# A nanobody across the helices and loops of an ankyrin repeat protein

The surface this nanobody covers belongs to an ankyrin repeat protein from the Terrabacteria group. It runs from an aliphatic patch on the N-terminal helix across helices rich in aromatic residues, with polar loops alongside.

Target sequence: MIDALLDAGADIEAPGAVIASGTPLDDAVAFGQWNAARRLVERGAQTKLWHDAALGLLDHLKESFIGSTVPTPDEITKAFWCACYGGQKSTAEYLLEHDADINWIGYDKLPPLDTARRSNDCELVEWLRSRGALSAGDLG

Starting nanobody: QVQLQESGGGLVQAGGSLRLSCVASGREIYGYSIVWFRQAPGKERKFVAAIGVMGKRYAESVKGRFTISRDNAKNTVHLQMNSLKPEDTAVYYCHSHDDYENVDYWGKGTQVTVSS

The predicted pose of the binder on its target:
């Protein structure tokens, strides 16, 4: 999928995605195309907090919390959701320590637990449950 | 194994509408990101529209005319095609890529023919 978009002449930094004038990296992460996303980062694509979270780029993600501008609570919760979507326990743990909402009903009406199950990462799913994550059915 | 099946193609006059469906079967995890491609006779397969968990994308040539949507309960993606033009004539394929298994799934396609 994302390779076809790149073959159509998309610029690595050009806007054109459905997500807020997004870049090819925005598209790769948003559509769960992890291999394409990692290739874009290797080629120098700039990352946002939610990209770092989804791709497990913990050291880079931590840099967002050292500067003069820190992530907002909403940005932290979105990034946490994206870490779970990407199956990335390391960045999810860090973001939860920074007060992410573990049960935020995010994109496609999925809470973090439900989107984490798509990765088939049993360790992440078990960890989420141990910290109080609930499925959409249980959040009612 | 994921299987994709398109339906809803047919013959329509220019200016008309069609609604395509792509039904995914297999594990529930597969099929959340679905891409529509089309292939006109003698031409390469081209991107039309995509829907993922976090958003949608359209080719410039179809923006404002085509709408992609998803019914998660039925593992089905729809492509609503309005204001159809003869240049929209093609076989339309749905596609999904499984990044965990690194496998591409393609439907068999559905023919759309737009008469002038």
């Amino acid at each position: 999928m994302i390779d076809a978009l790149l073959d159509a002449g998309a610029d690595i930094e050009a806007p054109g995605a459905v997500i807020a004038s997004g870049t090819p990296l925005d598209d790769a992460v948003a559509f769960g195309q992890w291999n394409a996303a990692r290739r874009l980062v290797e080629r120098g694509a700039q990352t946002k907090l939610w990209h770092d979270a989804a791709l497990g780029l913990l050291d880079h993600l931590k840099e967002s919390f050292i500067g003069s501008t820190v992530p907002t609570p909403d940005e932290i919760t979105k990034a946490f959701w994206c870490a779970c979507y990407g199956g990335q326990k390391s960045t999810a743990e860090y973001l939860l320590e920074h007060d992410a909402d573990i049960n935020w009903i995010g994109y496609d009406k999925l809470p973090p637990l439900d989107t984490a199950r798509r990765s088939n990462d049993c360790e992440l799913v078990e960890w989420l449950r141990s910290r109080g994550a609930l499925s959409a059915g249980d959040l009612g | 194994q994921v299987q994709l099946q398109e339906s809803g193609g047919g013959l329509v006059q220019a200016g008309g509408s069609l609604r395509l469906s792509c039904v995914a079967s297999g594990r529930e995890i597969y099929g959340y990101s679905i891409v529509w491609f089309r292939q006109a006779p003698g031409k390469e397969r081209k991107f039309v529209a995509a829907i993922g968990v976090m958003g949608k994308r359209y080719a410039e040539s179809v923006k404002g005319r085509f709408t992609i949507s998803r019914d998660n309960a039925k593992n089905t993606v729809h492509l609503q095609m309005n204001s159809l033009k003869p240049e929209d004539t093609a076989v339309y394929y749905c596609h999904s890529h499984d990044d965990y298994e690194n496998v591409d799934y393609w439907g068999k396609g559905t023919q759309v023919t737009v008469s002038s």

Numbering is sequential along each chain and follows no antibody scheme. Initially, the binder's CDR2 sets Met54 among target Ala30, Trp50, Trp81, Cys82, Tyr85 and Tyr107. CDR3 lies against target Trp34 and Asn35, CDR1 reaches target Arg118, and the framework covers the N-terminal helix.

The structures are computed rather than measured, and every verdict on binding is a prediction drawn from the modelled interface. Each step mutates the incumbent, the best design so far.

## Step 1: Tyr32Gly, Val35Phe, His95Gly, His97Tyr

Bottom line on these four mutations: predicted binding is about the same. Phe35 extends from target Met1 to Ile2 and Leu5, but Gly32 gives up the packing against target Arg118. Gain and loss may cancel, and the starting design stays the incumbent.

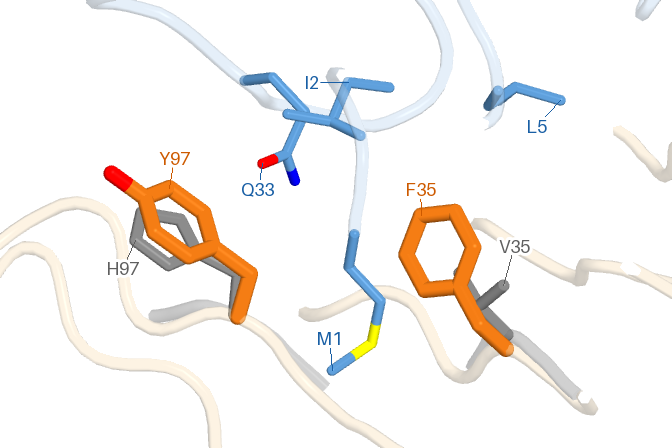
Val35Phe and His97Tyr beside target Met1, Ile2, Leu5 and Gln33, with old side chains gray, new ones orange and target residues blue. Only one of the repeated predictions is pictured each time, with dashes for its possible hydrogen bonds; the text follows the consensus of the predictions, so the two can differ.

## Step 2: Ala50Met, Val53Phe, His97Thr

Here Ala50Met, Val53Phe and His97Thr sharply lower predicted binding, and no reliable complex emerges. Ala50 already meets target Phe31, and Val53 target Trp81, Tyr85 and Tyr107, so larger side chains may lack room.

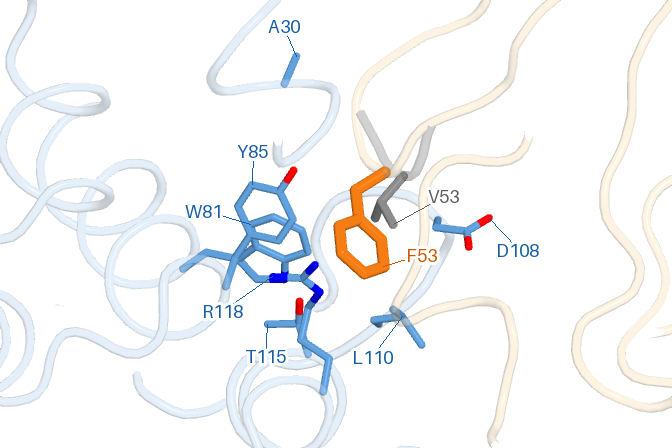
Val53Phe with target Trp81, Tyr85 and Asp108.

## Step 3: Tyr100Phe

Once Tyr100Phe is in the sequence, affinity is expected to be essentially unchanged. The hydrogen bond to target Trp34 goes, while the ring lies against target Trp34, Gly86, Arg118 and Ser119. The hydroxyl looks dispensable, though the incumbent keeps it.

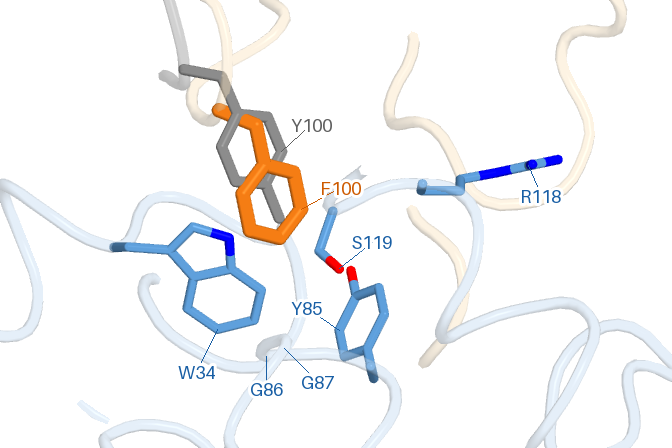
Tyr100Phe among target Trp34, Gly86, Arg118 and Ser119.

## Step 4: Asp99Phe

The verdict on Asp99Phe is far poorer predicted binding. Aspartate hydrogen-bonds to the backbone of target Trp34 and Asn35 and to the Asn35 side chain. A phenyl ring cannot, and may be too bulky here, but the variant's placement is too uncertain to tell.

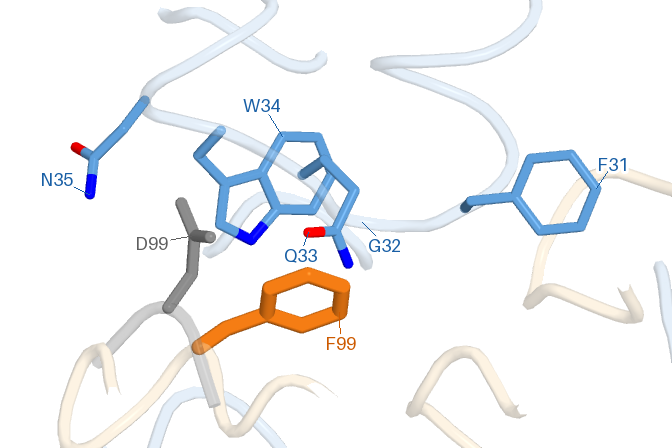
Asp99Phe laid onto the earlier design's pose, near target Gln33, Trp34 and Asn35.

## Step 5: Ile34Val, Lys56Ile, His97Tyr, Asn102Asp

Here the four mutations keep modelled binding about steady, and none is retained. These positions make glancing contact at most, before or after. The nanobody shifts, and its Val35, Phe37 and Phe47 lose their packing against the target's first helix, at little apparent net cost.

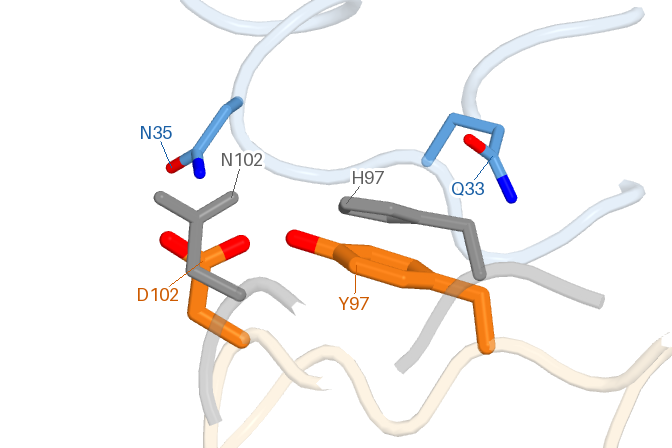
His97Tyr and Asn102Asp near target Gln33 and Asn35.

## Step 6: Gly52Asn, Val53Leu, Gly55Leu, Lys56Gly

With this CDR2 set in place, predicted affinity is much lower, and the binding mode is unresolved. Gly52 and Gly55 skim target Phe31 in the incumbent. Sizeable side chains there could crowd the ring or distort the loop, though no single mutation can be blamed.

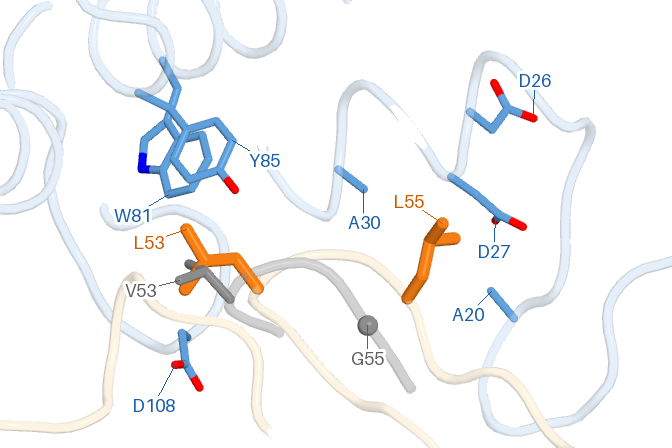
Val53Leu and Gly55Leu with target Asp27, Ala30, Trp81 and Tyr85.

## Step 7: Tyr32Phe, Ala50Ser, Gly55Asp, Asp99Glu

Bottom line on this combination: much poorer predicted binding, without a trustworthy docked structure. Ser50 and Asp55 bring polarity and charge to positions that face target Phe31, a plausible mismatch. The other two mutations could also contribute.

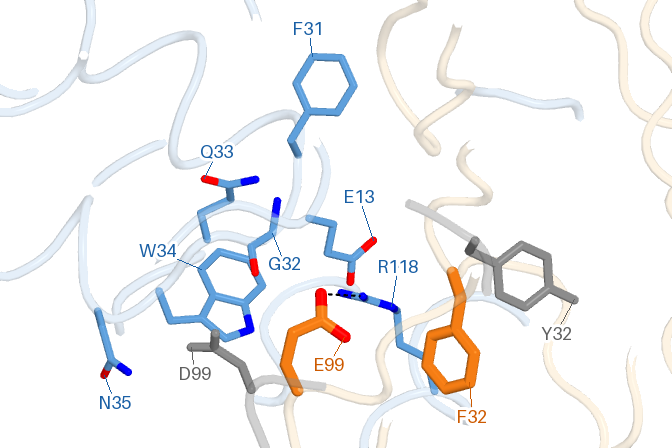
Asp99Glu and Tyr32Phe with target Trp34, Asn35 and Arg118.

## Step 8: Val53Pro, Tyr58Gly, Asp99Glu

Here Val53Pro, Tyr58Gly and Asp99Glu raise predicted binding, and all three enter the incumbent. Pro53 keeps only target Tyr85 of valine's aromatic partners, and position 58 remains peripheral. Glu99 still hydrogen-bonds to target Asn35 but loses the bond to Trp34. These contacts do not explain the gain.

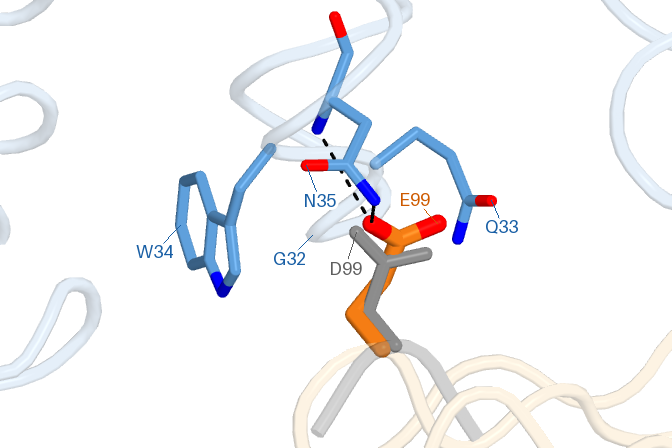
Asp99Glu beside target Gln33, Trp34 and Asn35.

## Step 9: Tyr30Ala, Gly52Asp, Pro53Leu

Once Tyr30Ala, Gly52Asp and Pro53Leu are in, expected affinity is far lower, and the nanobody cannot be placed with confidence. Ala30 removes a ring that rests on target Leu110, while Asp52 and Leu53 add charge and bulk where CDR2 faces aromatics. Any of these might hurt.

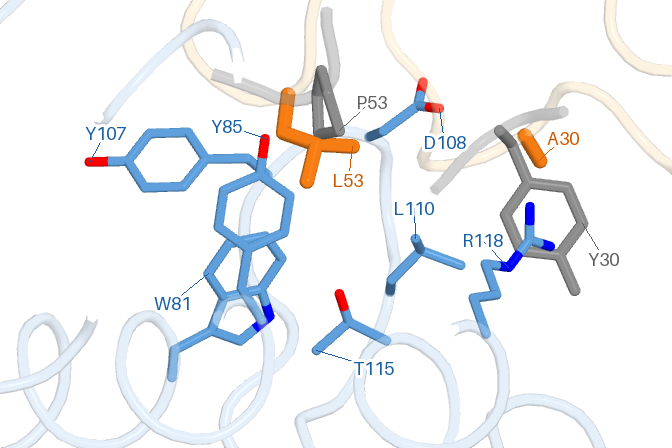
Pro53Leu and Tyr30Ala with target Trp81, Tyr85, Tyr107 and Leu110.

## Step 10: Tyr30Glu, Pro53Ala, Glu99Pro, Tyr100Phe

The upshot of these four is improved predicted binding, and they are carried forward. Glu30 still leans on target Leu110, and neighbouring Gly31 gains a backbone hydrogen bond to target Asp108, although Tyr32 loses its bond to target Arg118. Ala53 only brushes the aromatics.

Pro99 trades hydrogen bonding for packing against target Gly32 and Trp34, so a polar residue is apparently optional there. Phe100 sits as in step 3. The credit belongs to the set.

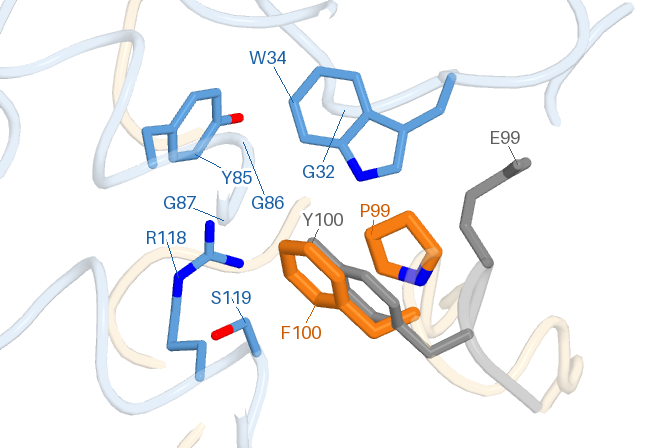
Tyr100Phe and Glu99Pro with target Gly32, Trp34, Arg118 and Ser119.

## Step 11: Phe100Gly

Here Phe100Gly greatly lowers computed binding. Packing against target Trp34, Gly86, Arg118 and Ser119 disappears, leaving a faint contact with target Asn120. Since tyrosine and phenylalanine perform alike, their shared ring is probably what matters.

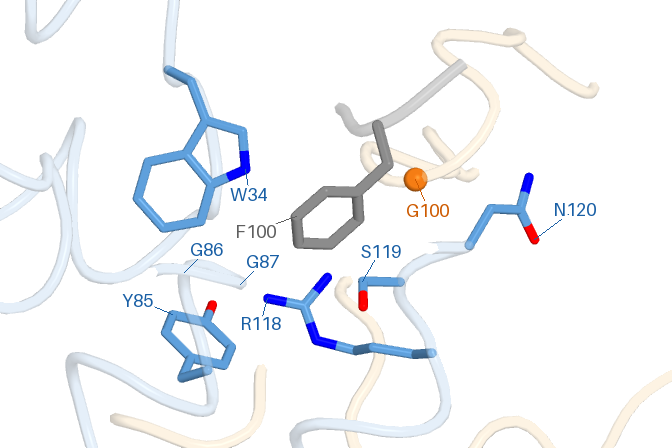
Phe100Gly with target Trp34, Arg118, Ser119 and Asn120.

## Step 12: Gly55Ala

Once Gly55Ala is in the sequence, predicted affinity is higher, giving a new incumbent. Where glycine merely grazes target Phe31, alanine packs against it, and binder Met54 picks up target Ile19. A methyl group seems to fill a small nonpolar space, which may not suit the leucine or aspartate tried earlier.

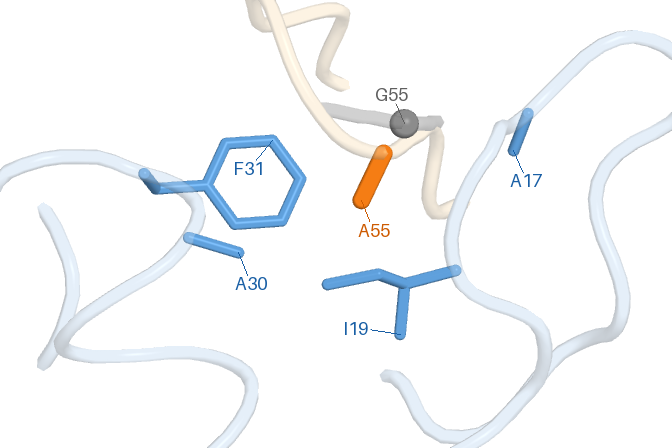
Gly55Ala beside target Ala17, Ile19, Ala30 and Phe31.

## Step 13: Glu30Tyr, Met54Leu, Lys56Ile

Bottom line on Glu30Tyr, Met54Leu and Lys56Ile: poorer predicted binding. Tyr30 and Leu54 keep the same packing partners, but the backbone hydrogen bond from position 54 to target Ile19 goes. So do the bonds from Lys56 to target Pro15 and from Ser33 to target Phe31. Losing these links to the target's backbone may explain the drop.

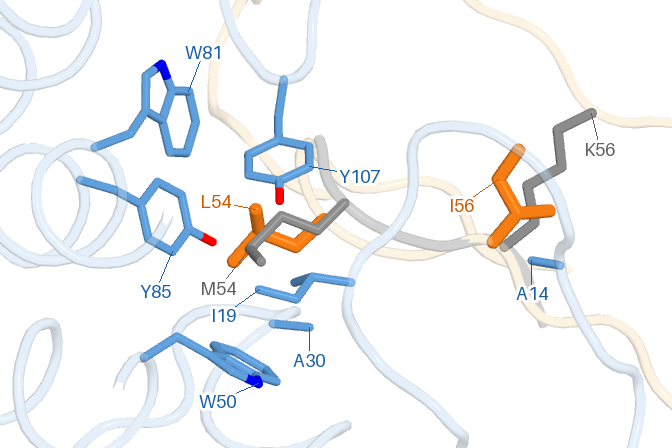
Met54Leu and Lys56Ile with target Ala14, Ile19, Trp50, Trp81 and Tyr85.

## Step 14: Ile51Arg, Gly52Ser, Pro99Ala

Here Ile51Arg, Gly52Ser and Pro99Ala lower modelled binding. Arg51 gains a salt bridge to target Asp108, and Ser52 a hydrogen bond to target Ala30. However, Gly31 loses its bond to that aspartate, Met54 lets go of target Ile19, Ala99 loosens from target Trp34, and Glu30 nears the like charge of target Asp114. The new contacts seem to cost more than they return.

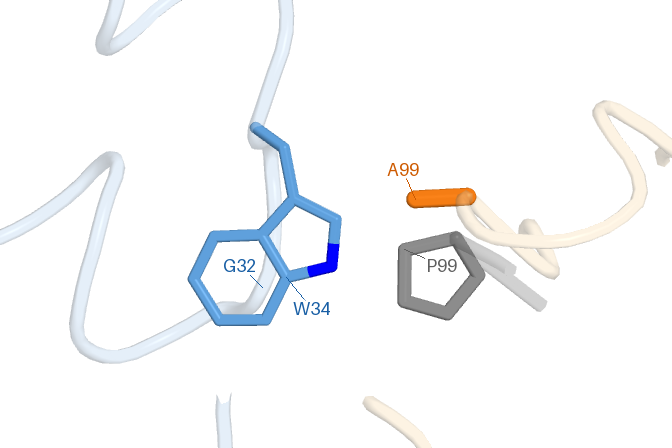
Pro99Ala beside target Gly32 and Trp34.

## Step 15: Glu28Pro, Lys56Ile, His97Asp, Glu101Lys

With these four in the sequence, affinity is predicted to be higher, and all join the incumbent. Asp97 turns a marginal contact with target Gln33 into a hydrogen bond. Ile56 gives up lysine's bond to target Pro15 and settles against nonpolar Ile12 and Ala14 on the target. Pro28 and Lys101 make little or no contact. Ile56 also appears in a neutral set and a losing one, so its own contribution is uncertain.

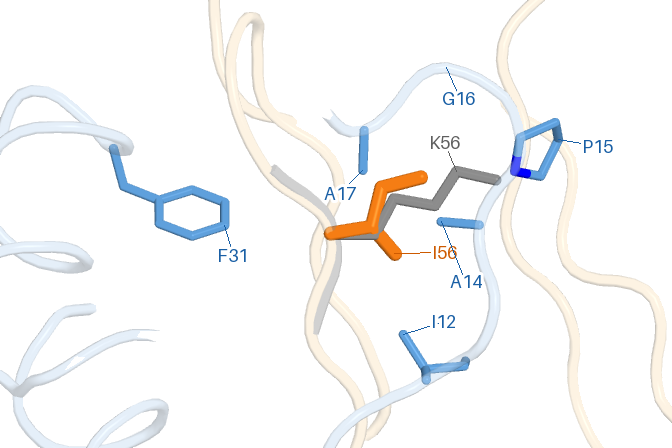
Lys56Ile with target Ile12, Ala14 and Pro15.

## Step 16: Gly52Ala, Ile56Leu, Asp97Thr, Pro99Ile

The verdict on this group is far poorer predicted binding. Ala52 gains packing against target Phe31, but Leu56 leaves target Ile12 and Ala14, Thr97 loses the bond to target Gln33, and Ile99 only skims target Gly32. Both loops appear less well seated.

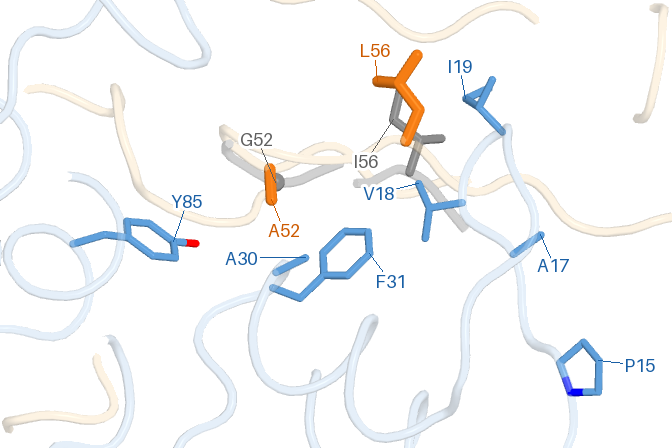
Ile56Leu and Gly52Ala with target Ala17, Val18 and Phe31.

## Step 17: Ala50Met, Gly52Ile, Ala53Phe, Ala59Val

Here the four enlargements cut predicted binding steeply, leaving no dependable model of the complex. Met50 and Phe53 recur from step 2, and crowding against the target's aromatics is again a reasonable guess.

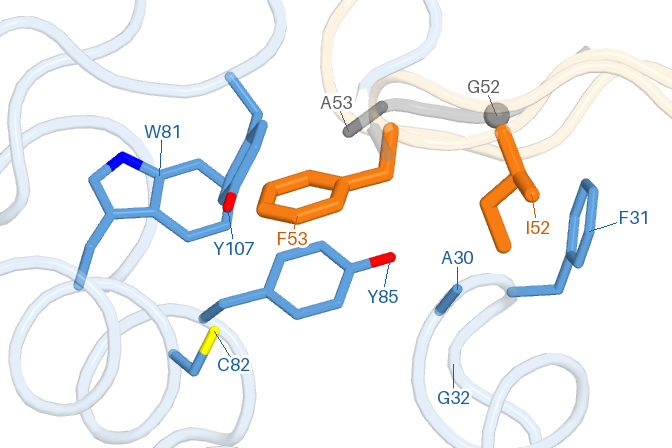
Ala53Phe and Gly52Ile laid onto the earlier design's pose, with target Phe31, Trp81, Tyr85 and Tyr107.

## Step 18: Ala53Val, Gly58Tyr, Lys101Leu, Asn102Gly

Once these mutations are in, expected affinity is much lower. Val53 regains its packing against target Trp81, Tyr85 and Tyr107, and the other three remain peripheral. The backbone hydrogen bond to target Arg118 passes from Gly31 to Glu30, and Ser33 loses target Met1. Such modest changes do not account for so large a fall.

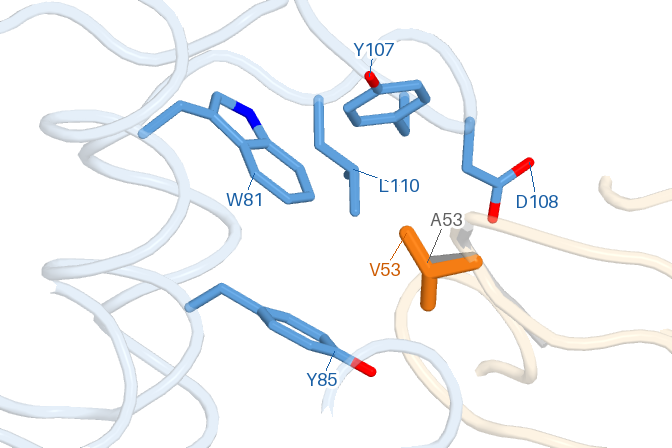
Ala53Val among target Trp81, Tyr85 and Tyr107.

## The resulting design

The best design is the incumbent from step 15, with a confidently modelled interface and far better predicted binding than the start. It carries Glu28Pro, Tyr30Glu, Val53Ala, Gly55Ala, Lys56Ile, Tyr58Gly, His97Asp, Asp99Pro, Tyr100Phe and Glu101Lys.

Final sequence: QVQLQESGGGLVQAGGSLRLSCVASGRPIEGYSIVWFRQAPGKERKFVAAIGAMAIRGAESVKGRFTISRDNAKNTVHLQMNSLKPEDTAVYYCHSDDPFKNVDYWGKGTQVTVSS

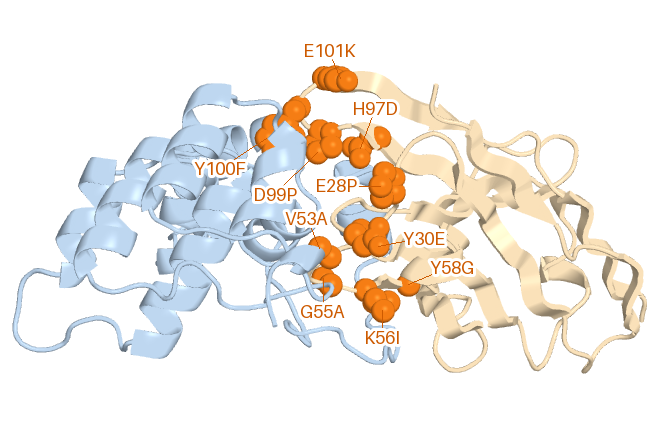
The whole final complex, target pale blue and binder pale orange, with side chains that differ from the start as orange spheres.

## What this target wants

The predictions favor two hydrophobic anchors. One is an aromatic ring at binder position 100, against target Trp34 and Arg118. The other is Met54 among target Trp50, Trp81, Tyr85 and Tyr107, though it is never mutated alone. Around Met54 they favor small residues: Ala50, Gly52, Ala53 and Ala55, of which Ala55 is supported by a single mutation.

At the edges, the favored design hydrogen-bonds Gly31 to target Asp108 and Arg118, and Asp97 to target Gln33. Its Arg57 and Arg70 form salt bridges with target Asp27 and Asp108, respectively. Nonpolar Ile56 meets target Ile12, compact Pro99 meets target Gly32, and framework Phe37 and Phe47 cover the target's first helix.

The predictions argue directly against glycine at binder position 100 and phenylalanine at 99. On the weaker evidence of combined mutations, they also disfavor replacing Gly52, adding bulk at 50, 53 or 55, and putting charge at 52 or 55 beside target Phe31.